A phenylalanine on one of the target's helices offered a binder a flat, greasy ring to lean on, with more nonpolar side chains nearby and charged ones around them. The target was a Streptomyces protein of the nuclear transport factor 2 family, and the binder a 75-residue miniprotein. Every structure and outcome here was computed, and none was measured in an experiment.

Target: MTDDKLRWLVDRTEISETITRYFNALDLRDWPAMRATLYDTLELDFSELFGDPRAMIDSDAFIEFGRPLMGGFRATQHISPNHVITIDSDGDSAEATAYMYAWHAVDAPDGVENTYTLRGSYDISMRRTEDGWRMSRLCMHVWDEAGSKDVFRISRERYDSLHAATS

Starting binder: QKELTEEEVRSLIAPGYMLAAFENGFNPSSITESELEALKNSDTKTGKMMYYGIRYFQGDDDDKEEIAEELKEAL

Backbone model:
Amino acid sequence: MTDDKLRWLVDRTEISETITRYFNALDLRDWPAMRATLYDTLELDFSELFGDPRAMIDSDAFIEFGRPLMGGFRATQHISPNHVITIDSDGDSAEATAYMYAWHAVDAPDGVENTYTLRGSYDISMRRTEDGWRMSRLCMHVWDEAGSKDVFRISRERYDSLHAATS
Amino acid sequence: QKELTEEEVRSLIAPGYMLAAFENGFNPSSITESELEALKNSDTKTGKMMYYGIRYFQGDDDDKEEIAEELKEAL
Repeated sequence: MTDDKLRWLVDRTEISETITRYFNALDLRDWPAMRATLYDTLELDFSELFGDPRAMIDSDAFIEFGRPLMGGFRATQHISPNHVITIDSDGDSAEATAYMYAWHAVDAPDGVENTYTLRGSYDISMRRTEDGWRMSRLCMHVWDEAGSKDVFRISRERYDSLHAATS
Repeated sequence: QKELTEEEVRSLIAPGYMLAAFENGFNPSSITESELEALKNSDTKTGKMMYYGIRYFQGDDDDKEEIAEELKEAL
């Protein structure tokens, strides 16, 4: 009998699915679906983009502040395949690596760069909970950037305009 | 609980700092005194957390202690 292999196969499949749901939810701005992929706290490390602040973040707060950050883009696309998954010997935690392709687009005047793309990898930690596997750490490694970082400012201005008009 | 640990403070303000960084070319130290004052006086939780994030991650140990106290009352 290969109960250990079956358990591993089920667990690695659920981990890979959870990572996929996180990035799909982000691009669809399905904040409840995105929150459901996260542990109660998230170790976030984007220091390769802008230095420290690696921090343990309350996942509800992460979603709350991610909404204005990402909400004004015309579109985003996070494609993060190439999952390599290692499950801890007691079966309750795991580490994964994935590739990073994170594309962001705004509406901008002709002649103004309207996209920004990150390429690299993620280091991801996962925790088993009573509700399934959840992401507890996301660390970004940046190999290449293309386009204009100004799209984030443009996105935020659009988000604020939309919510001032409807709030 | 009653007192926020350093980890709890970082947990609350780091998202605001990151938002500020992304909006300012990944360099929140480029934010002017005028812009920082506007964040300080913001009516929104987001603006206030950006303000506290910039002060916390760019300040010294004395600033961090003051921020922990102020943060308990700002939200």

Each step was compared with the baseline, the best design up to that point. Replaced residues belong to the binder, and their contact partners to the target.

The first step changed glutamate 23 to leucine and phenylalanine 26 to glutamine. Glu23, on the first helix, had formed a salt bridge with Arg156, while Phe26, in the following loop, lay against Leu49, Tyr116, Lys149 and Phe152. Computed binding went down sharply, and no reliable pose emerged. Losing a charge pair and an aromatic anchor together may have been too much.

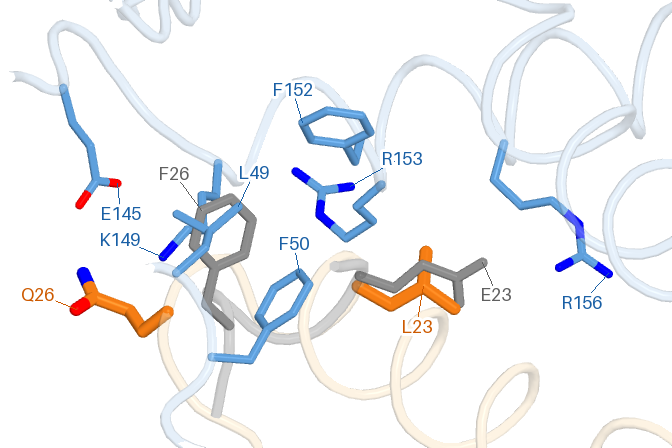
Glutamate 23 to leucine and phenylalanine 26 to glutamine near the target's Leu49, Phe152 and Arg156, with old side chains gray, new ones orange and target residues blue. The close-ups each come from a single predicted structure, whose polar contacts are dashed; the discussion ignores those that don't recur across predictions.

Step two changed glutamate 23, the partner of Arg156, to aspartate, and aspartate 61, which had no lasting target contact, to glutamate. The design ranked better and became the baseline. Asp23 kept the salt bridge and also touched Arg153, while Glu61 stayed clear of the target. A shorter acid may have suited the two arginines, though neither replacement was tested alone.

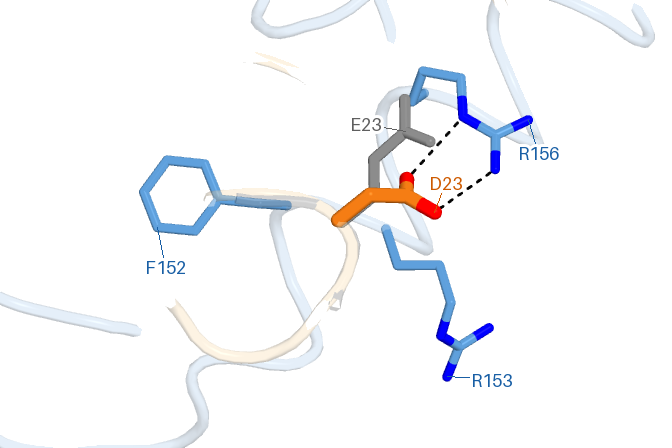
Glutamate 23 to aspartate beside the target's Arg153 and Arg156.

Next came proline 15 to isoleucine, at a spot in the first helix that faced Ile57, Ala61 and Phe65. Computed binding went up by a wide margin, and the replacement was kept. Ile15 met the same three residues, and the binder's Leu12 now reached Phe65. Isoleucine probably filled this nonpolar patch better while restoring a helical backbone hydrogen bond that proline cannot donate.

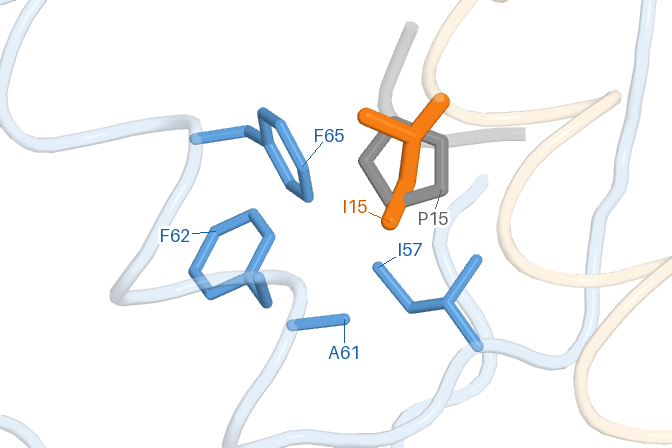
Proline 15 to isoleucine against the target's Ile57, Ala61 and Phe65.

Step four took phenylalanine 22 to isoleucine, removing a ring that sat among Phe46, Phe50, Leu69 and Phe152. It ranked far worse. Ile22 gained Arg153 but lost Phe46, and the binder's Phe26 slipped off Tyr116. In this setting, the smaller side chain seemed to fit the aromatic cluster less well.

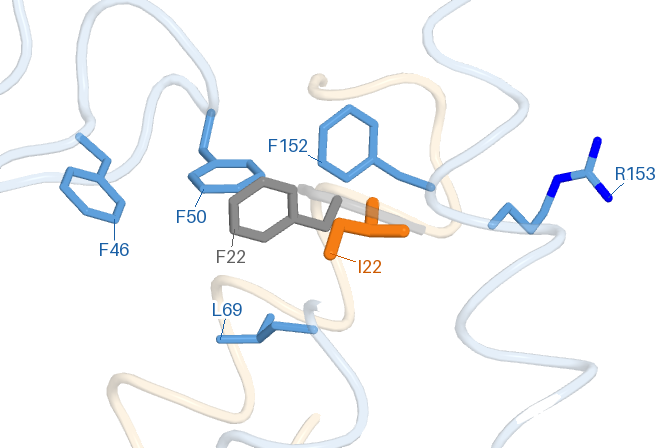
Phenylalanine 22 to isoleucine among the target's Phe46, Phe50, Leu69 and Phe152.

Step five paired phenylalanine 26 to glycine with threonine 46 to glutamate. The ring had touched Leu49, Phe50, Tyr116, Lys149 and Phe152, whereas Thr46, on the third helix, only grazed Phe65. Computed binding went down steeply. Gly26 made only faint contact, and Glu46 rested on Phe65. Either the missing ring or an acid against a nonpolar face could have been responsible.

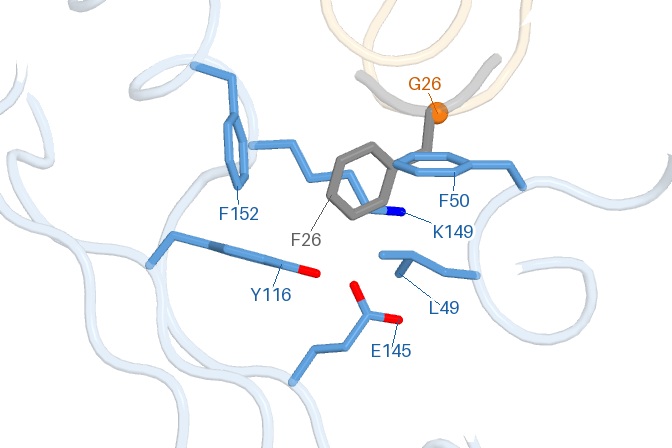
Phenylalanine 26 to glycine near the target's Leu49, Tyr116 and Phe152.

Step six combined glutamate 7 to isoleucine, phenylalanine 22 to isoleucine and phenylalanine 26 to glycine. Glu7 had no stable partner by then, and both rings lay against Phe50 and Phe152. This version ranked better, and all three replacements entered the baseline. Ile7 settled on Met56, Ile22 held Phe50 and Leu69, and Gly26 merely brushed the surface. The binder's Met18 picked up Asp52, and its Pro28 picked up Gly51.

Two of these replacements had just appeared in losing designs, so context mattered. The new Met56 contact may have paid for them, or removing both rings may have let the binder sit differently.

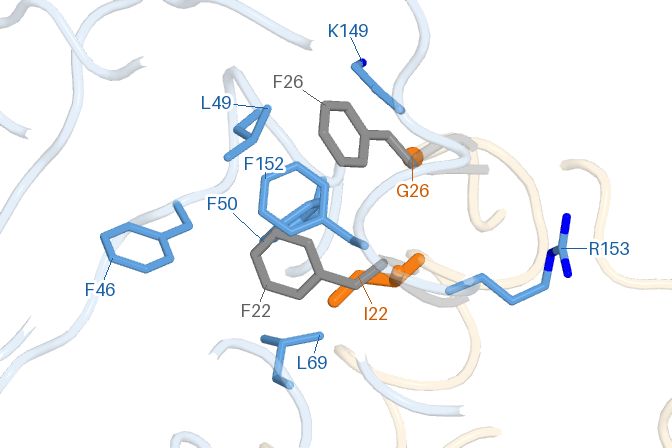
Phenylalanine 22 to isoleucine and phenylalanine 26 to glycine near the target's Leu49, Phe50 and Leu69.

In step seven, tyrosine 17 to glutamate replaced a first-helix ring lying on Asp52 and Pro53. The result ranked far worse. Glu17 hardly reached either, and the binder's Ile15 lost Ile57 and Ala61. Aromatic rings stack well on proline, and an acid probably gave up that fit while being repelled by Asp52.

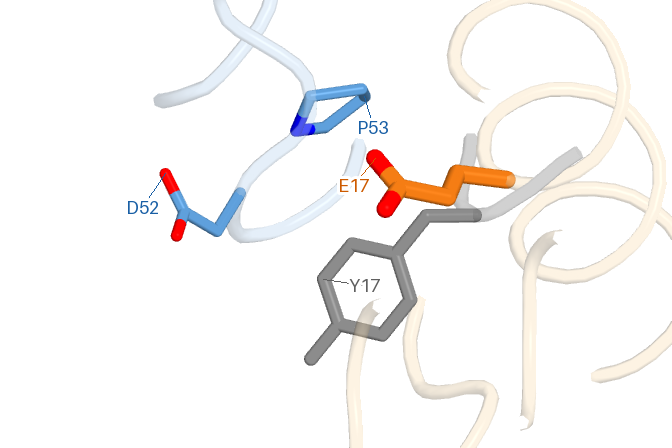
Tyrosine 17 to glutamate beside the target's Asp52 and Pro53.

Step eight changed isoleucine 22, which touched Phe50 and Leu69, to methionine, and glycine 25, in the loop just within reach of Lys149, to lysine. Computed binding went down. Met22 added Phe152 and Lys25 formed a salt bridge with Asp150, but the binder's Ile7 left Met56, Ile15 left Ala61 and Met18 left Phe50. Gains at one end of the helix apparently cost packing along the rest.

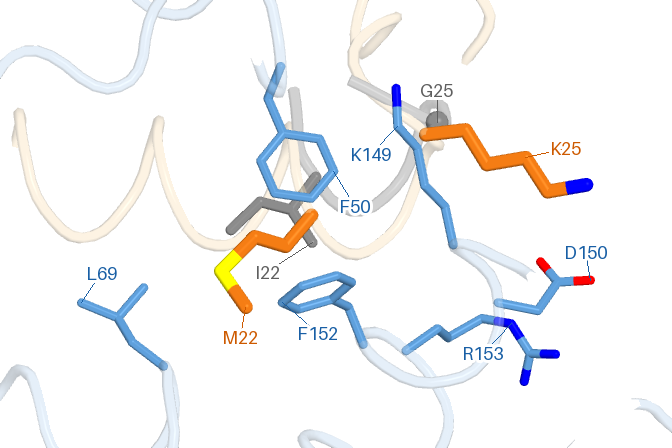
Isoleucine 22 to methionine and glycine 25 to lysine near the target's Phe50, Asp150 and Phe152.

Leucine 12 to methionine and tyrosine 17 to phenylalanine followed, altering side chains that rested on Phe65 and on Asp52 and Pro53, respectively. The pair ranked much worse. Met12 had no steady contact, while Phe17 kept both partners. The lost Phe65 packing was a plausible cause, as was the missing tyrosine hydroxyl.

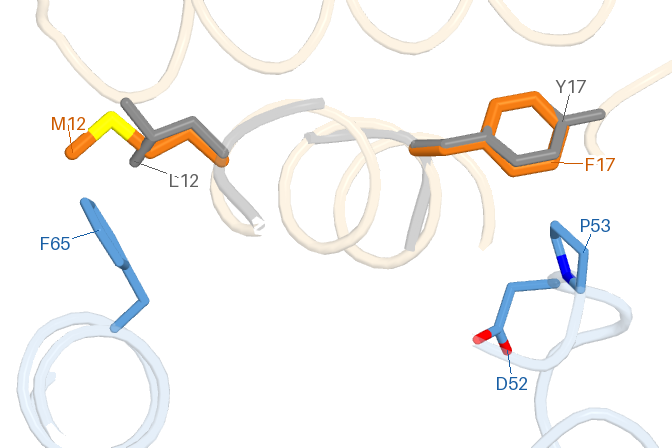
Leucine 12 to methionine and tyrosine 17 to phenylalanine with the target's Phe65, Asp52 and Pro53.

Step ten changed tyrosine 17 to aspartate and lysine 45 to arginine. Tyr17 had covered Asp52 and Pro53, and Lys45, on the third helix, had paired with Glu64 while lying on Phe65. Computed binding went far down, leaving no trustworthy pose. Arginine kept the charge, so another acid beside Asp52 was the likelier culprit.

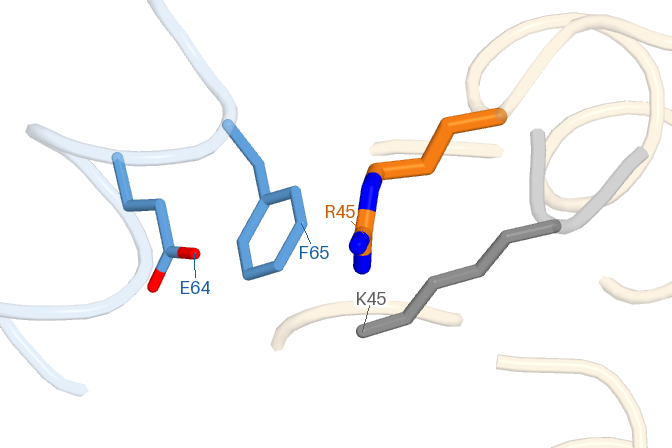
Lysine 45 to arginine near the target's Glu64 and Phe65.

Step eleven brought isoleucine 7 to valine, serine 11 to methionine and tyrosine 17 to arginine. Ile7 had touched Met56, and Tyr17 Asp52 and Pro53. Ser11 had sat against Ile57 and hydrogen-bonded to the backbone of Asp58. The design ranked far worse and could not be placed with confidence. Methionine could not supply serine's hydroxyl and may have crowded the strand, though the other replacements could also have hurt.

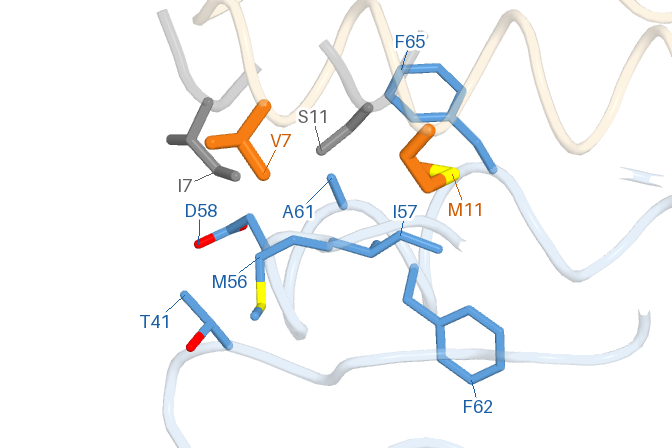
Isoleucine 7 to valine and serine 11 to methionine along the target's Met56, Ile57 and Asp58.

With methionine 49 to threonine, step twelve shortened a third-helix side chain resting on Phe65. Computed binding went down heavily. Thr49 still touched that ring, but the binder's Met18 lost Phe50 and Pro28 lost Gly51. A short, polar residue perhaps propped the binder in place less well.

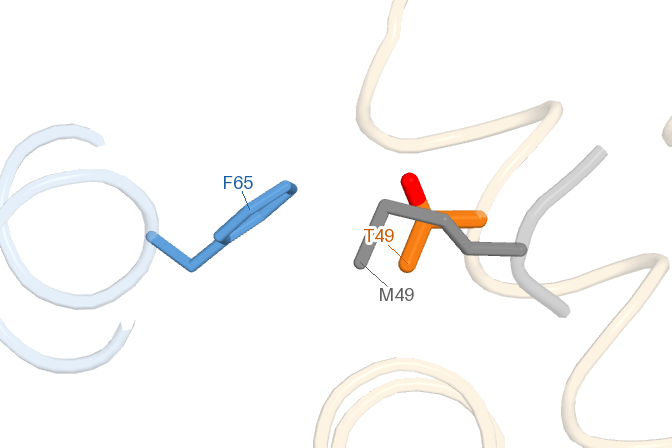
Methionine 49 to threonine beside the target's Phe65.

Step thirteen changed leucine 19 to glycine and glycine 25 to aspartate. Leu19 had only skimmed Leu69 and Arg156, and Gly25 had skimmed Lys149. It ranked far worse, with no dependable pose. Such light contacts did not explain the drop, but a mid-helix glycine may have weakened the fold.

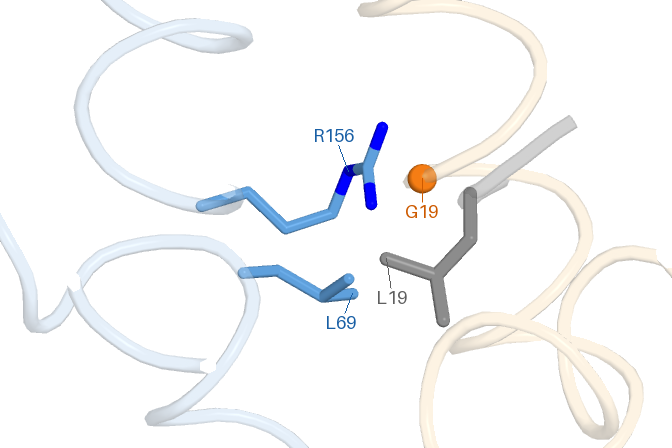
Leucine 19 to glycine near the target's Leu69 and Arg156.

Isoleucine 15 to valine then trimmed one carbon from the side chain facing Ile57, Ala61 and Phe65. Computed binding went down. Val15 no longer reached Ala61, suggesting that the patch needed isoleucine's extra length.

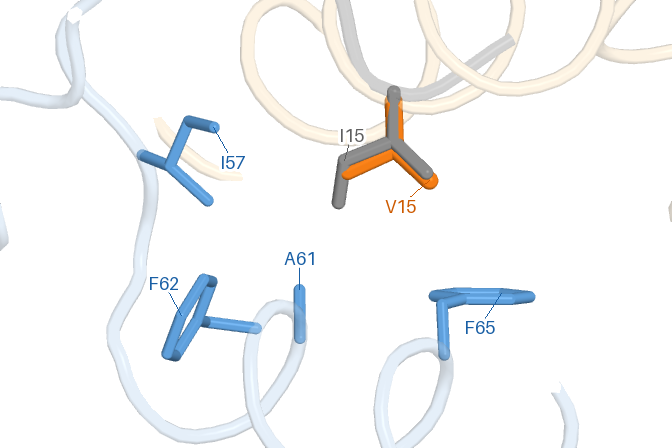
Isoleucine 15 to valine against the target's Ile57, Ala61 and Phe65.

Step fifteen swapped phenylalanine 57 to leucine, where the third helix met Pro53. This ranked worse. Leu57 kept the contact, so the difference may have lain in how well a flat ring covers proline.

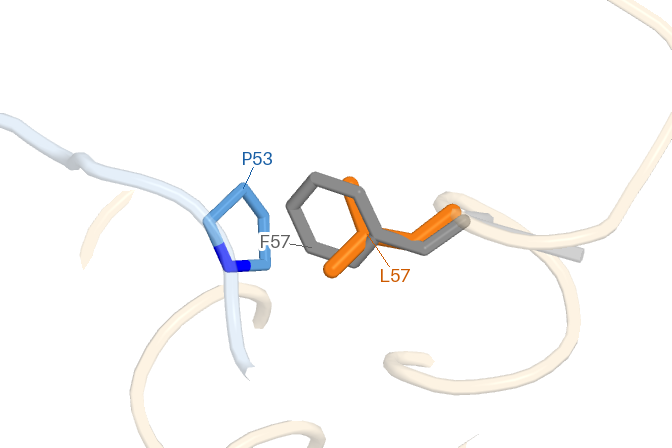
Phenylalanine 57 to leucine beside the target's Pro53.

Step sixteen changed methionine 18 to valine and aspartate 23 to tryptophan. Met18 had reached Leu44, Phe50 and Asp52, and Asp23 had paired with Arg156. Computed binding went down drastically, and the pose became uncertain. Valine was probably too short for those partners, and tryptophan could not form the salt bridge.

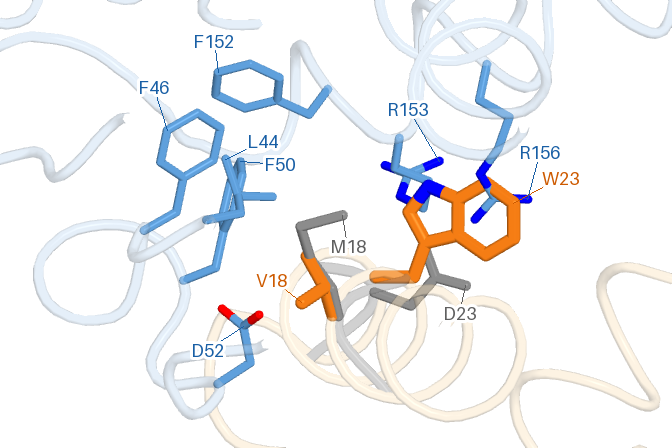
Methionine 18 to valine and aspartate 23 to tryptophan, laid onto the earlier pose near the target's Leu44, Phe50 and Arg156.

Step seventeen joined isoleucine 7 to arginine, tyrosine 17 to phenylalanine and aspartate 23 to serine. The old residues had met Met56, the Asp52 and Pro53 pair, and Arg156, respectively. The design ranked far worse. Arg7 traded Met56 for a salt bridge with Asp58, Phe17 kept its partners, and Ser23 held Arg156 by only a hydrogen bond. The binder's Met18 also lost Phe50, and the new charge pair seemingly could not offset these losses.

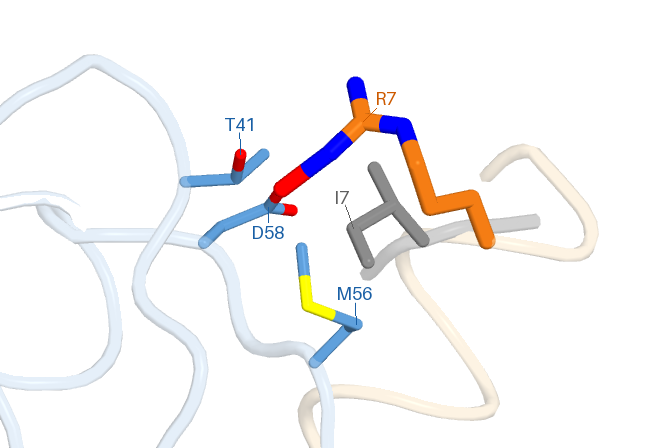
Isoleucine 7 to arginine near the target's Met56 and Asp58.

The best design overall came from step six, carrying Ile7, Ile15, Ile22, Asp23, Gly26 and Glu61. It ranked far better than the start, with a confidently predicted interface.

Final binder: QKELTEIEVRSLIAIGYMLAAIDNGGNPSSITESELEALKNSDTKTGKMMYYGIRYFQGDEDDKEEIAEELKEAL

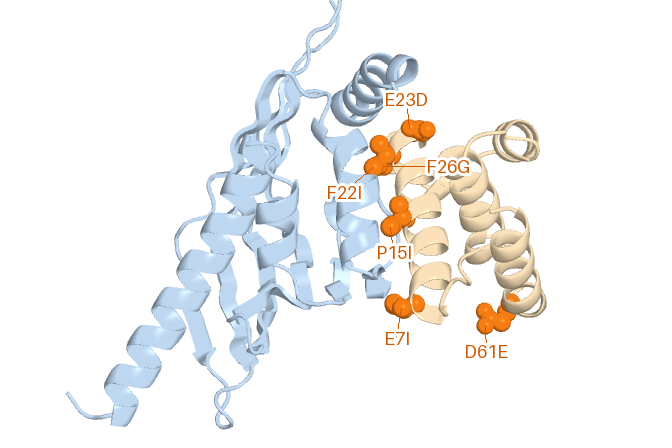
The final complex, with the target pale blue, the binder pale orange and side chains that differ from the start as orange spheres.

For this target, the predictions favored nonpolar cover for Phe65 and its neighbors, most clearly from the binder's Ile15 and Met49, supported by Leu12. They favored binder rings on the target's Pro53, with tyrosine at 17 and phenylalanine at 57, and the best design kept the long Met18 against the target's Leu44 and Phe50. Its polar anchors were Ser11 on the backbone of the target's Asp58, Asp23 with the target's Arg156, and Lys45 with the target's Glu64. Ile7, Ile22 and Gly26 were favored as a set.

The predictions argued against proline or valine at binder position 15, an acid at 17, threonine at 49, and new salt bridges gained at the expense of nonpolar packing.